The target is 3-isopropylmalate dehydratase from Alphaproteobacteria.

Target sequence: MTEPFTRLTSRTLALPENNIDTDQIIPAKFLTTTDKEGLGRRCFYSWRFDEAGHETDHPLNKADMSVHRILVAGDNFGCGSSREHAPWALAAFGVGAVISTSFGDIFRSNALKNGLLPVEVPGDTLQRLMLHEGEEVTVDLEAEVLRFGNQEVAFETEPFARRCLLGGTDSLGALLSALPDIEAFEARREERG

Starting minibinder: NEEEIREIAKQLFILIIKLEKIPPDEVDAKELLKMKEMYVPHALEKHPDVRKIVEELLKEYRQ

Here is the predicted structure of the unmutated complex.
Amino acid sequence: MTEPFTRLTSRTLALPENNIDTDQIIPAKFLTTTDKEGLGRRCFYSWRFDEAGHETDHPLNKADMSVHRILVAGDNFGCGSSREHAPWALAAFGVGAVISTSFGDIFRSNALKNGLLPVEVPGDTLQRLMLHEGEEVTVDLEAEVLRFGNQEVAFETEPFARRCLLGGTDSLGALLSALPDIEAFEARREERG
Amino acid sequence: NEEEIREIAKQLFILIIKLEKIPPDEVDAKELLKMKEMYVPHALEKHPDVRKIVEELLKEYRQ
């Protein structure tokens, strides 16, 4: 049973590149390993390590991931091929949420299923977050607002995914509670027809 | 415990049957269609004891 996600207050880490793809997040050569503890250490491997396996000077190698749990990333984060390992690697690396102007569709769905919150914001909001990298931000899923400085910015999460995350369970409990929503849909169809 | 699993499976079975009746291109049901296509399979994968009973019920229903 996963822990409920209601609110995450943490400092940000900026990755300003657009089109950060799933191979950059977790290279394909690590997908065949069963080493679950090592997946986080291999997150962003091609940026964090050179060909000899030594750490580069990339900011991700210098960040304290116990206090920098929110990534702020350029457009189209998580694009590329389908990899459920990408949100797994991010979570194991310490990331609880990613803020971007857009996400690859498959990555967004996989992240939500696995308790990693993708937060979509307008471009001007992203620019302000990039200018204030490292400052504290609150992602409030219950209220669906992002708070930083004196600002509140609304964001939307798919209602069913939000229900699952707030409940701290996988999708089973949330599905069983959704029967009234299905019955309401059926009733609306009956009225039209 | 065992009775609870069976009751859960019956409720999920009913939910699945209702979701299957939704046309795949229904614009008013995008979220319900996502429940059918993504979240139901995920829940069944995570709960093999429930999945076993749901699959038995579906097999009988579809005959």

All structures and binding outcomes here are computed predictions, not measurements.

## Variant 1

The binder edits I8P, M35H and H42W together decrease predicted affinity. P8 loses most of isoleucine's contact with target L172 and L176, and proline may strain the first helix. H35 keeps target L175 and A178 but lets go of F160. W42 reaches beyond target K113 to F160 and A161, apparently without repaying those losses. The starting design remains the current lead.

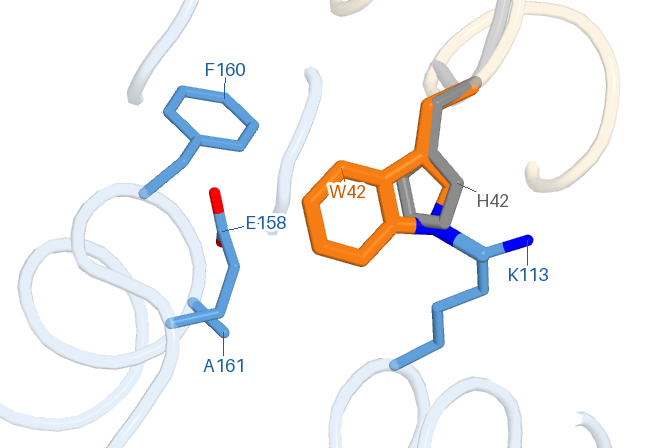
H42W near target K113, F160 and A161, with the old binder overlaid on the new pose (old side chain gray, new orange, target blue). Here and below, any dashes link polar atoms that lie close in one sampled model; the discussion ignores those that don't recur across predictions.

## Variant 2

H42F leaves predicted affinity essentially unchanged. Phenylalanine rests against target K113 as histidine does, suggesting that either ring can cover lysine's hydrocarbon stem. Binder A43 loses its backbone hydrogen bond to target S171, and the edit is not kept.

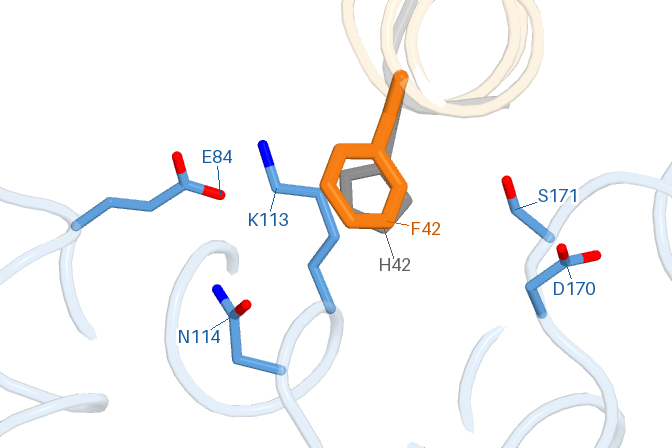
H42F beside target K113, D170 and S171.

## Variant 3

With I22A, K34Y and A43R, the modelled interaction gets much weaker. No reliable bound arrangement emerges, so only the old contacts offer clues. The edits shorten a side chain touching target F185, remove the charge paired with E158, and put a long arginine where alanine sits against target S171 and L172.

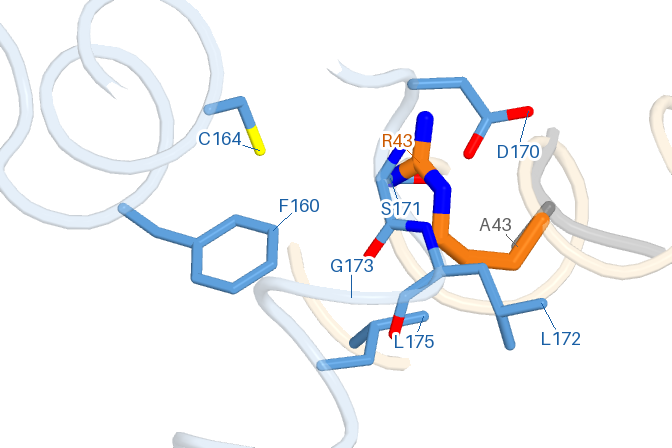
A43R, overlaid on the earlier pose, with target S171, L172 and L175.

## Variant 4

Combining L12K, D28R and A43L is predicted to impair binding severely. The binder's placement becomes uncertain. D28 normally forms a salt bridge with target R192, which arginine could repel. K12 brings charge near target L172, L175 and L176, while L43 may be too bulky for alanine's space.

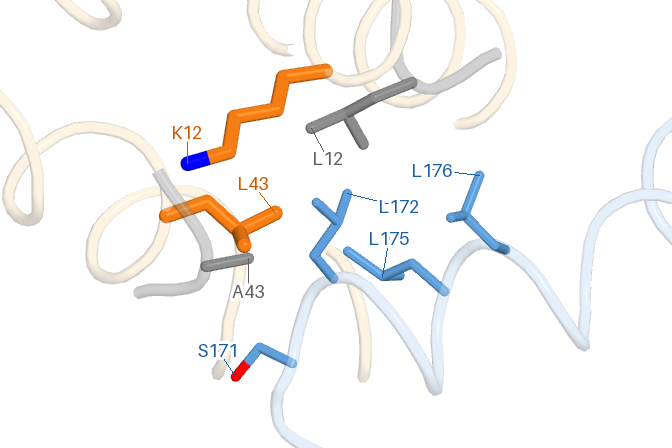
A43L and L12K with target S171, L172, L175 and L176.

## Variant 5

Predicted affinity decreases sharply with Q11Y, D28Y and H42Y, and the new contacts cannot be assigned. Originally, Q11 grazes target L176, D28 pairs with target R192, and H42 leans on target K113. Losing the charge pair may matter, but so may accommodating three large rings.

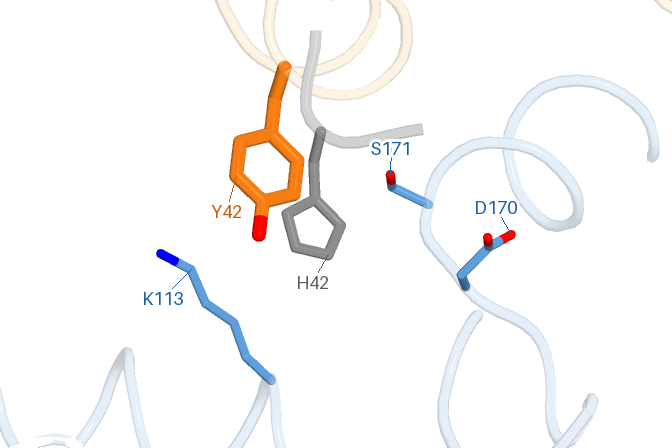
H42Y near target K113, D170 and S171.

## Variant 6

L19V, A29Q and L32Y make the modelled interaction weaker. The shorter V19 scarcely reaches target I182. Y32 retains I182, but both it and Q29 lose their predecessors' contact with target F185. Poorer coverage of this hydrophobic patch is a plausible cause.

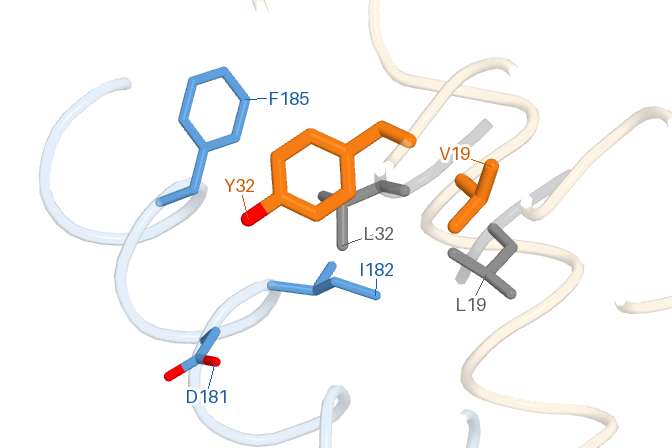
L32Y and L19V with target D181, I182 and F185.

## Variant 7

L32M makes no appreciable difference to predicted binding. Flexible, nonpolar methionine covers target I182 and F185 just as leucine does, which probably explains the tolerance. The current lead is still the starting design.

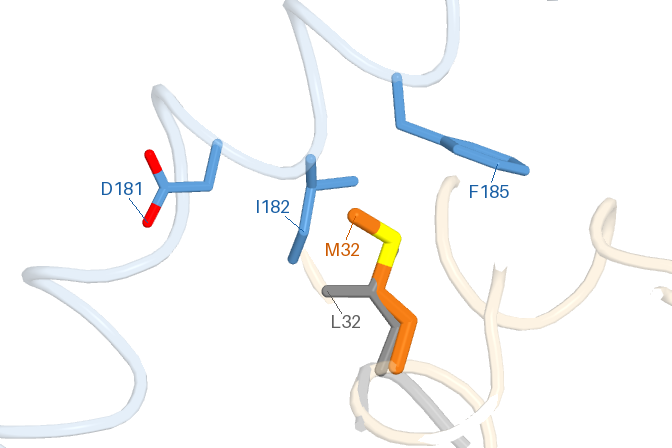
L32M beside target D181, I182 and F185.

## Variant 8

After K18E, predicted affinity holds roughly steady. Lysine lies along target L179 and I182 and forms a salt bridge with E186, whereas glutamate only brushes I182 and E186. Those losses do not explain the outcome, although exposed salt bridges often contribute little because water competes for both charges. The edit is dropped.

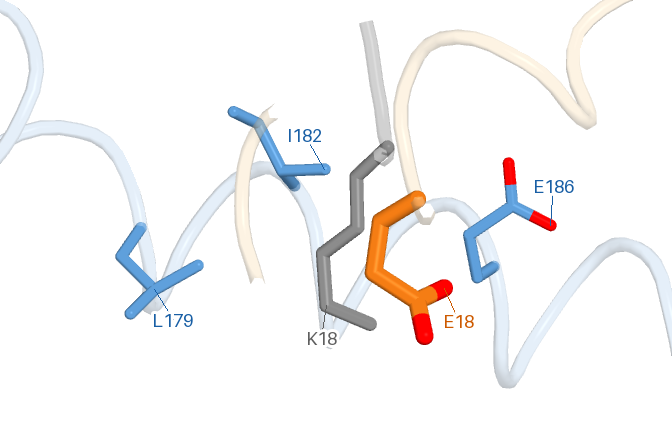
K18E with target L179, I182 and E186.

## Variant 9

Together, L19S, E31S and M35A are predicted to impair binding. S19 nearly loses target I182, and A35 keeps target F160 but falls short of L175 and A178. S31 trades contacts with target P159 and F160 for a hydrogen bond to E158. All three side chains shrink, probably burying less nonpolar surface.

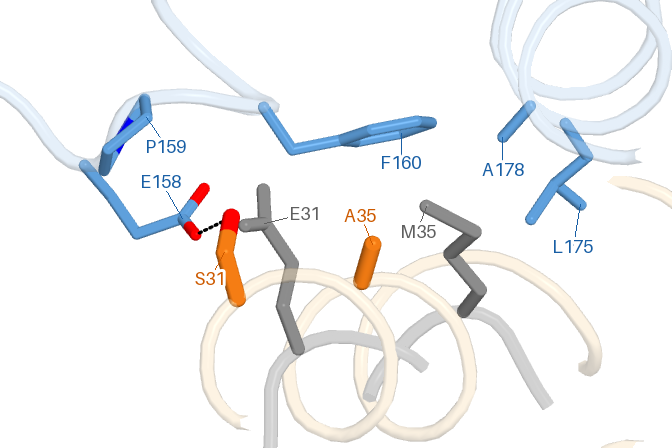
E31S and M35A with target E158, F160, L175 and A178.

## Variant 10

The modelled interaction becomes far weaker with K18R, A29S and M35F, leaving no dependable pose. R18 preserves the charge that pairs with target E186, while S29 adds polarity beside target F185. A rigid F35 may not fit where methionine lies among target F160, L175 and A178, though its effect is not isolated.

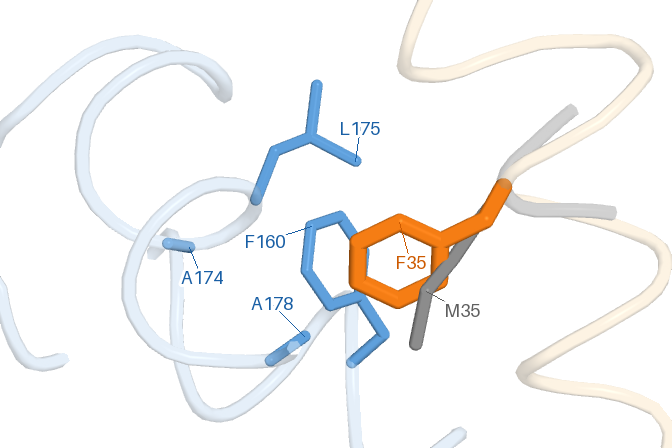
M35F, overlaid on the earlier pose, with target F160, L175 and A178.

## Variant 11

P23W, L32E and M35R greatly decrease predicted affinity. The binder cannot be placed with confidence. Tryptophan replaces a loop proline that touches target R189, and two nonpolar side chains facing target I182, F185, F160 and L175 become charged. Stripping water from those charges would probably be costly.

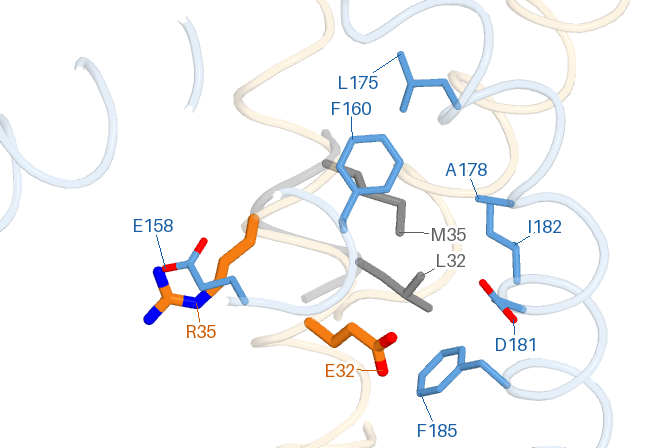
M35R and L32E, overlaid on the earlier pose, with target F160, L175, I182 and F185.

## Variant 12

I14E, V27P and L32F increase predicted affinity. F32 keeps leucine's contacts with target I182 and F185 and extends to D181. Position 27 still makes no consistent contact, and E14 sits near the like-charged target E183. Elsewhere, binder E31 loses target F160 but gains a salt bridge to R163, and binder Y39 gains a hydrogen bond to target E158.

The broader ring is an appealing explanation, but it cannot take sole credit. The similar Y32 loses F185 in variant 6, perhaps because of its hydroxyl or the accompanying edits. All three edits carry forward into the current lead.

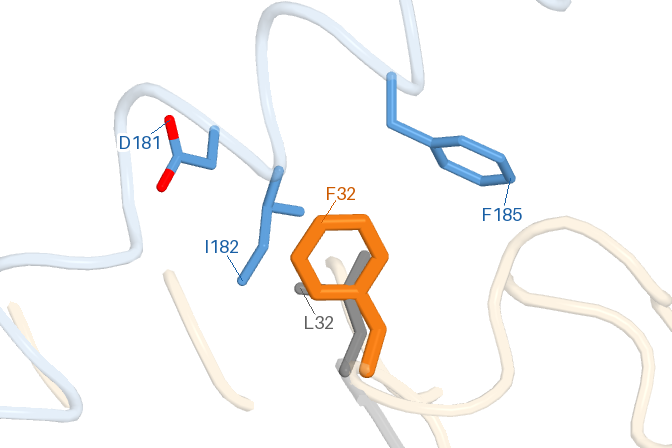
L32F beside target D181, I182 and F185.

## Variant 13

Adding E26D, F32I and V40R to the current lead makes the modelled interaction much weaker. No trustworthy complex results. Shorter side chains at binder positions 26 and 32 could uncover target F185, while R40 puts a charge where valine meets target L175.

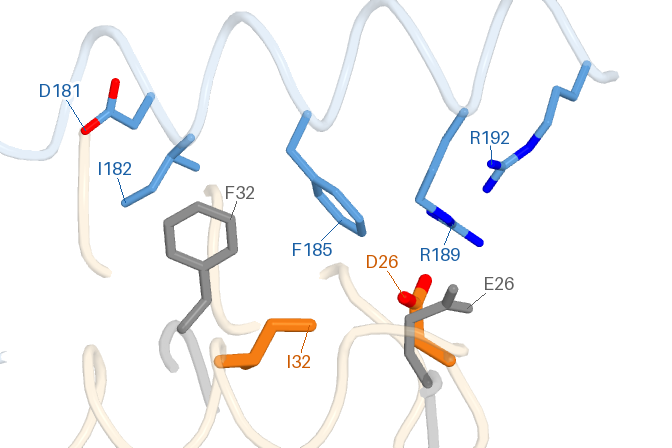
F32I and E26D, overlaid on the earlier pose, with target I182, F185 and R189.

## Variant 14

I22P alone is predicted to impair binding severely. Isoleucine rests on target F185, whereas proline only skims R189. Binder L19 also loses target I182, and binder A29 loses target F185, despite some new contacts at binder Y39 and H42. Proline's constrained backbone may reshape the loop, spreading the damage beyond one side chain.

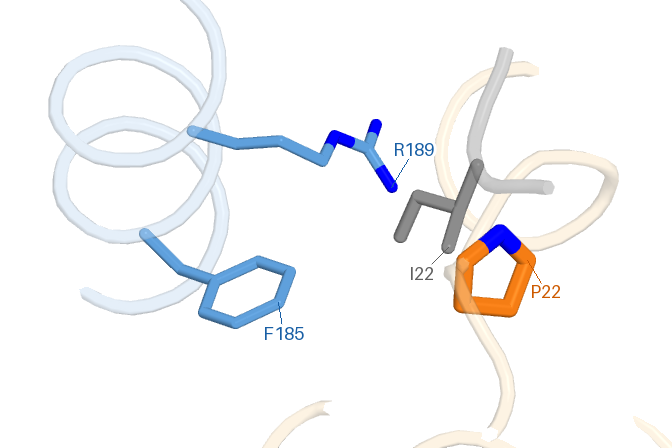
I22P near target F185 and R189.

## Variant 15

With L12F, K21F and F32N, predicted affinity decreases steeply and the bound geometry is unresolved. Small, polar asparagine seems a poor substitute for a ring covering target I182 and F185. The new phenylalanines may also crowd sites that previously made only glancing contact, near target L172 and R189.

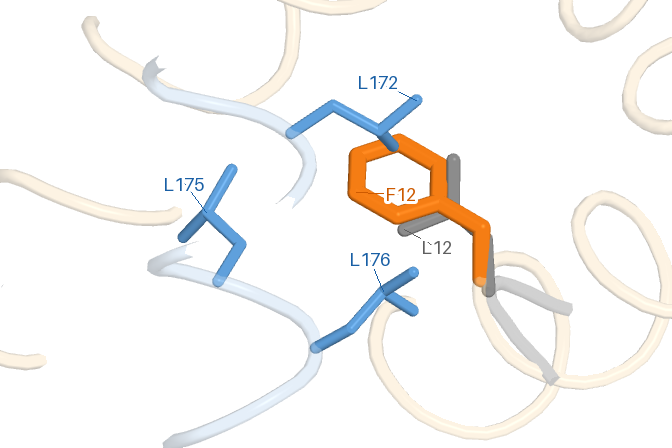
L12F with target L172, L175 and L176.

## Variant 16

Y39W makes the modelled interaction stronger. Tyrosine contacts target F160 and hydrogen-bonds to E158. Tryptophan does both and also reaches target L112, K113, A161 and S171. Its larger ring system probably fills this site more fully while still offering a hydrogen-bond donor. Binder M38 gains target S109 and K113, although binder K34 loses its salt bridge to target E158. The edit is kept.

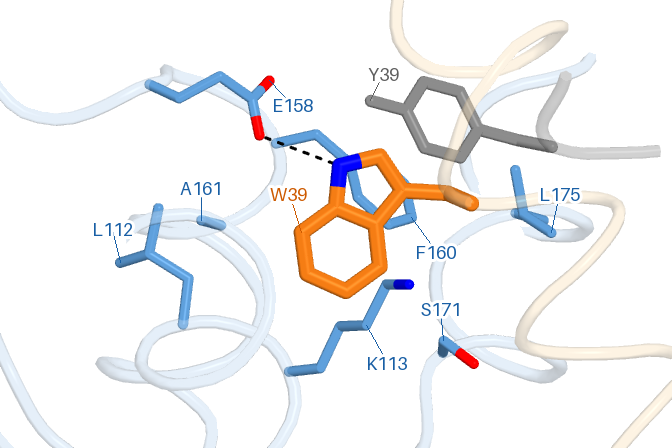
Y39W among target L112, K113, E158, F160, A161 and S171.

## What the predictions favor

The best design carries I14E, V27P, L32F and Y39W, and its predicted binding is far stronger than that of the start.

Final sequence: NEEEIREIAKQLFELIIKLEKIPPDEPDAKEFLKMKEMWVPHALEKHPDVRKIVEELLKEYRQ

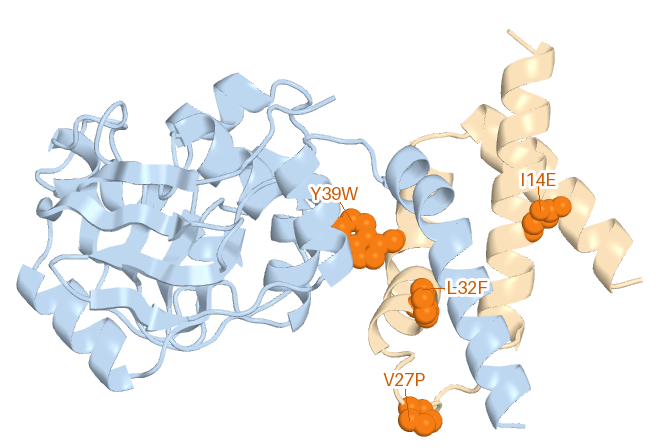
The final complex, with the target pale blue, the binder pale orange and the changed side chains as orange spheres.

The predictions favor nonpolar coverage of two target regions. Around target F160 and L175, binder M35 and V40 supply packing, and tryptophan at binder position 39 gives the only gain traced to one edit. Around target I182 and F185, binder position 32 accepts leucine or methionine and carries phenylalanine in the best design, supported by binder L19, A29 and I22. Binder I8 and the small A43 add contact with target L172.

There is more freedom at binder position 18, which tolerates charge reversal, and at 42, which accepts histidine or phenylalanine. The clearest thing to avoid is proline at 22. Less certainly, because these edits come in groups, the predictions also disfavor charged or small polar residues at 32, replacing M35, charge at 40, bulk at 43 and losing the acid at 28.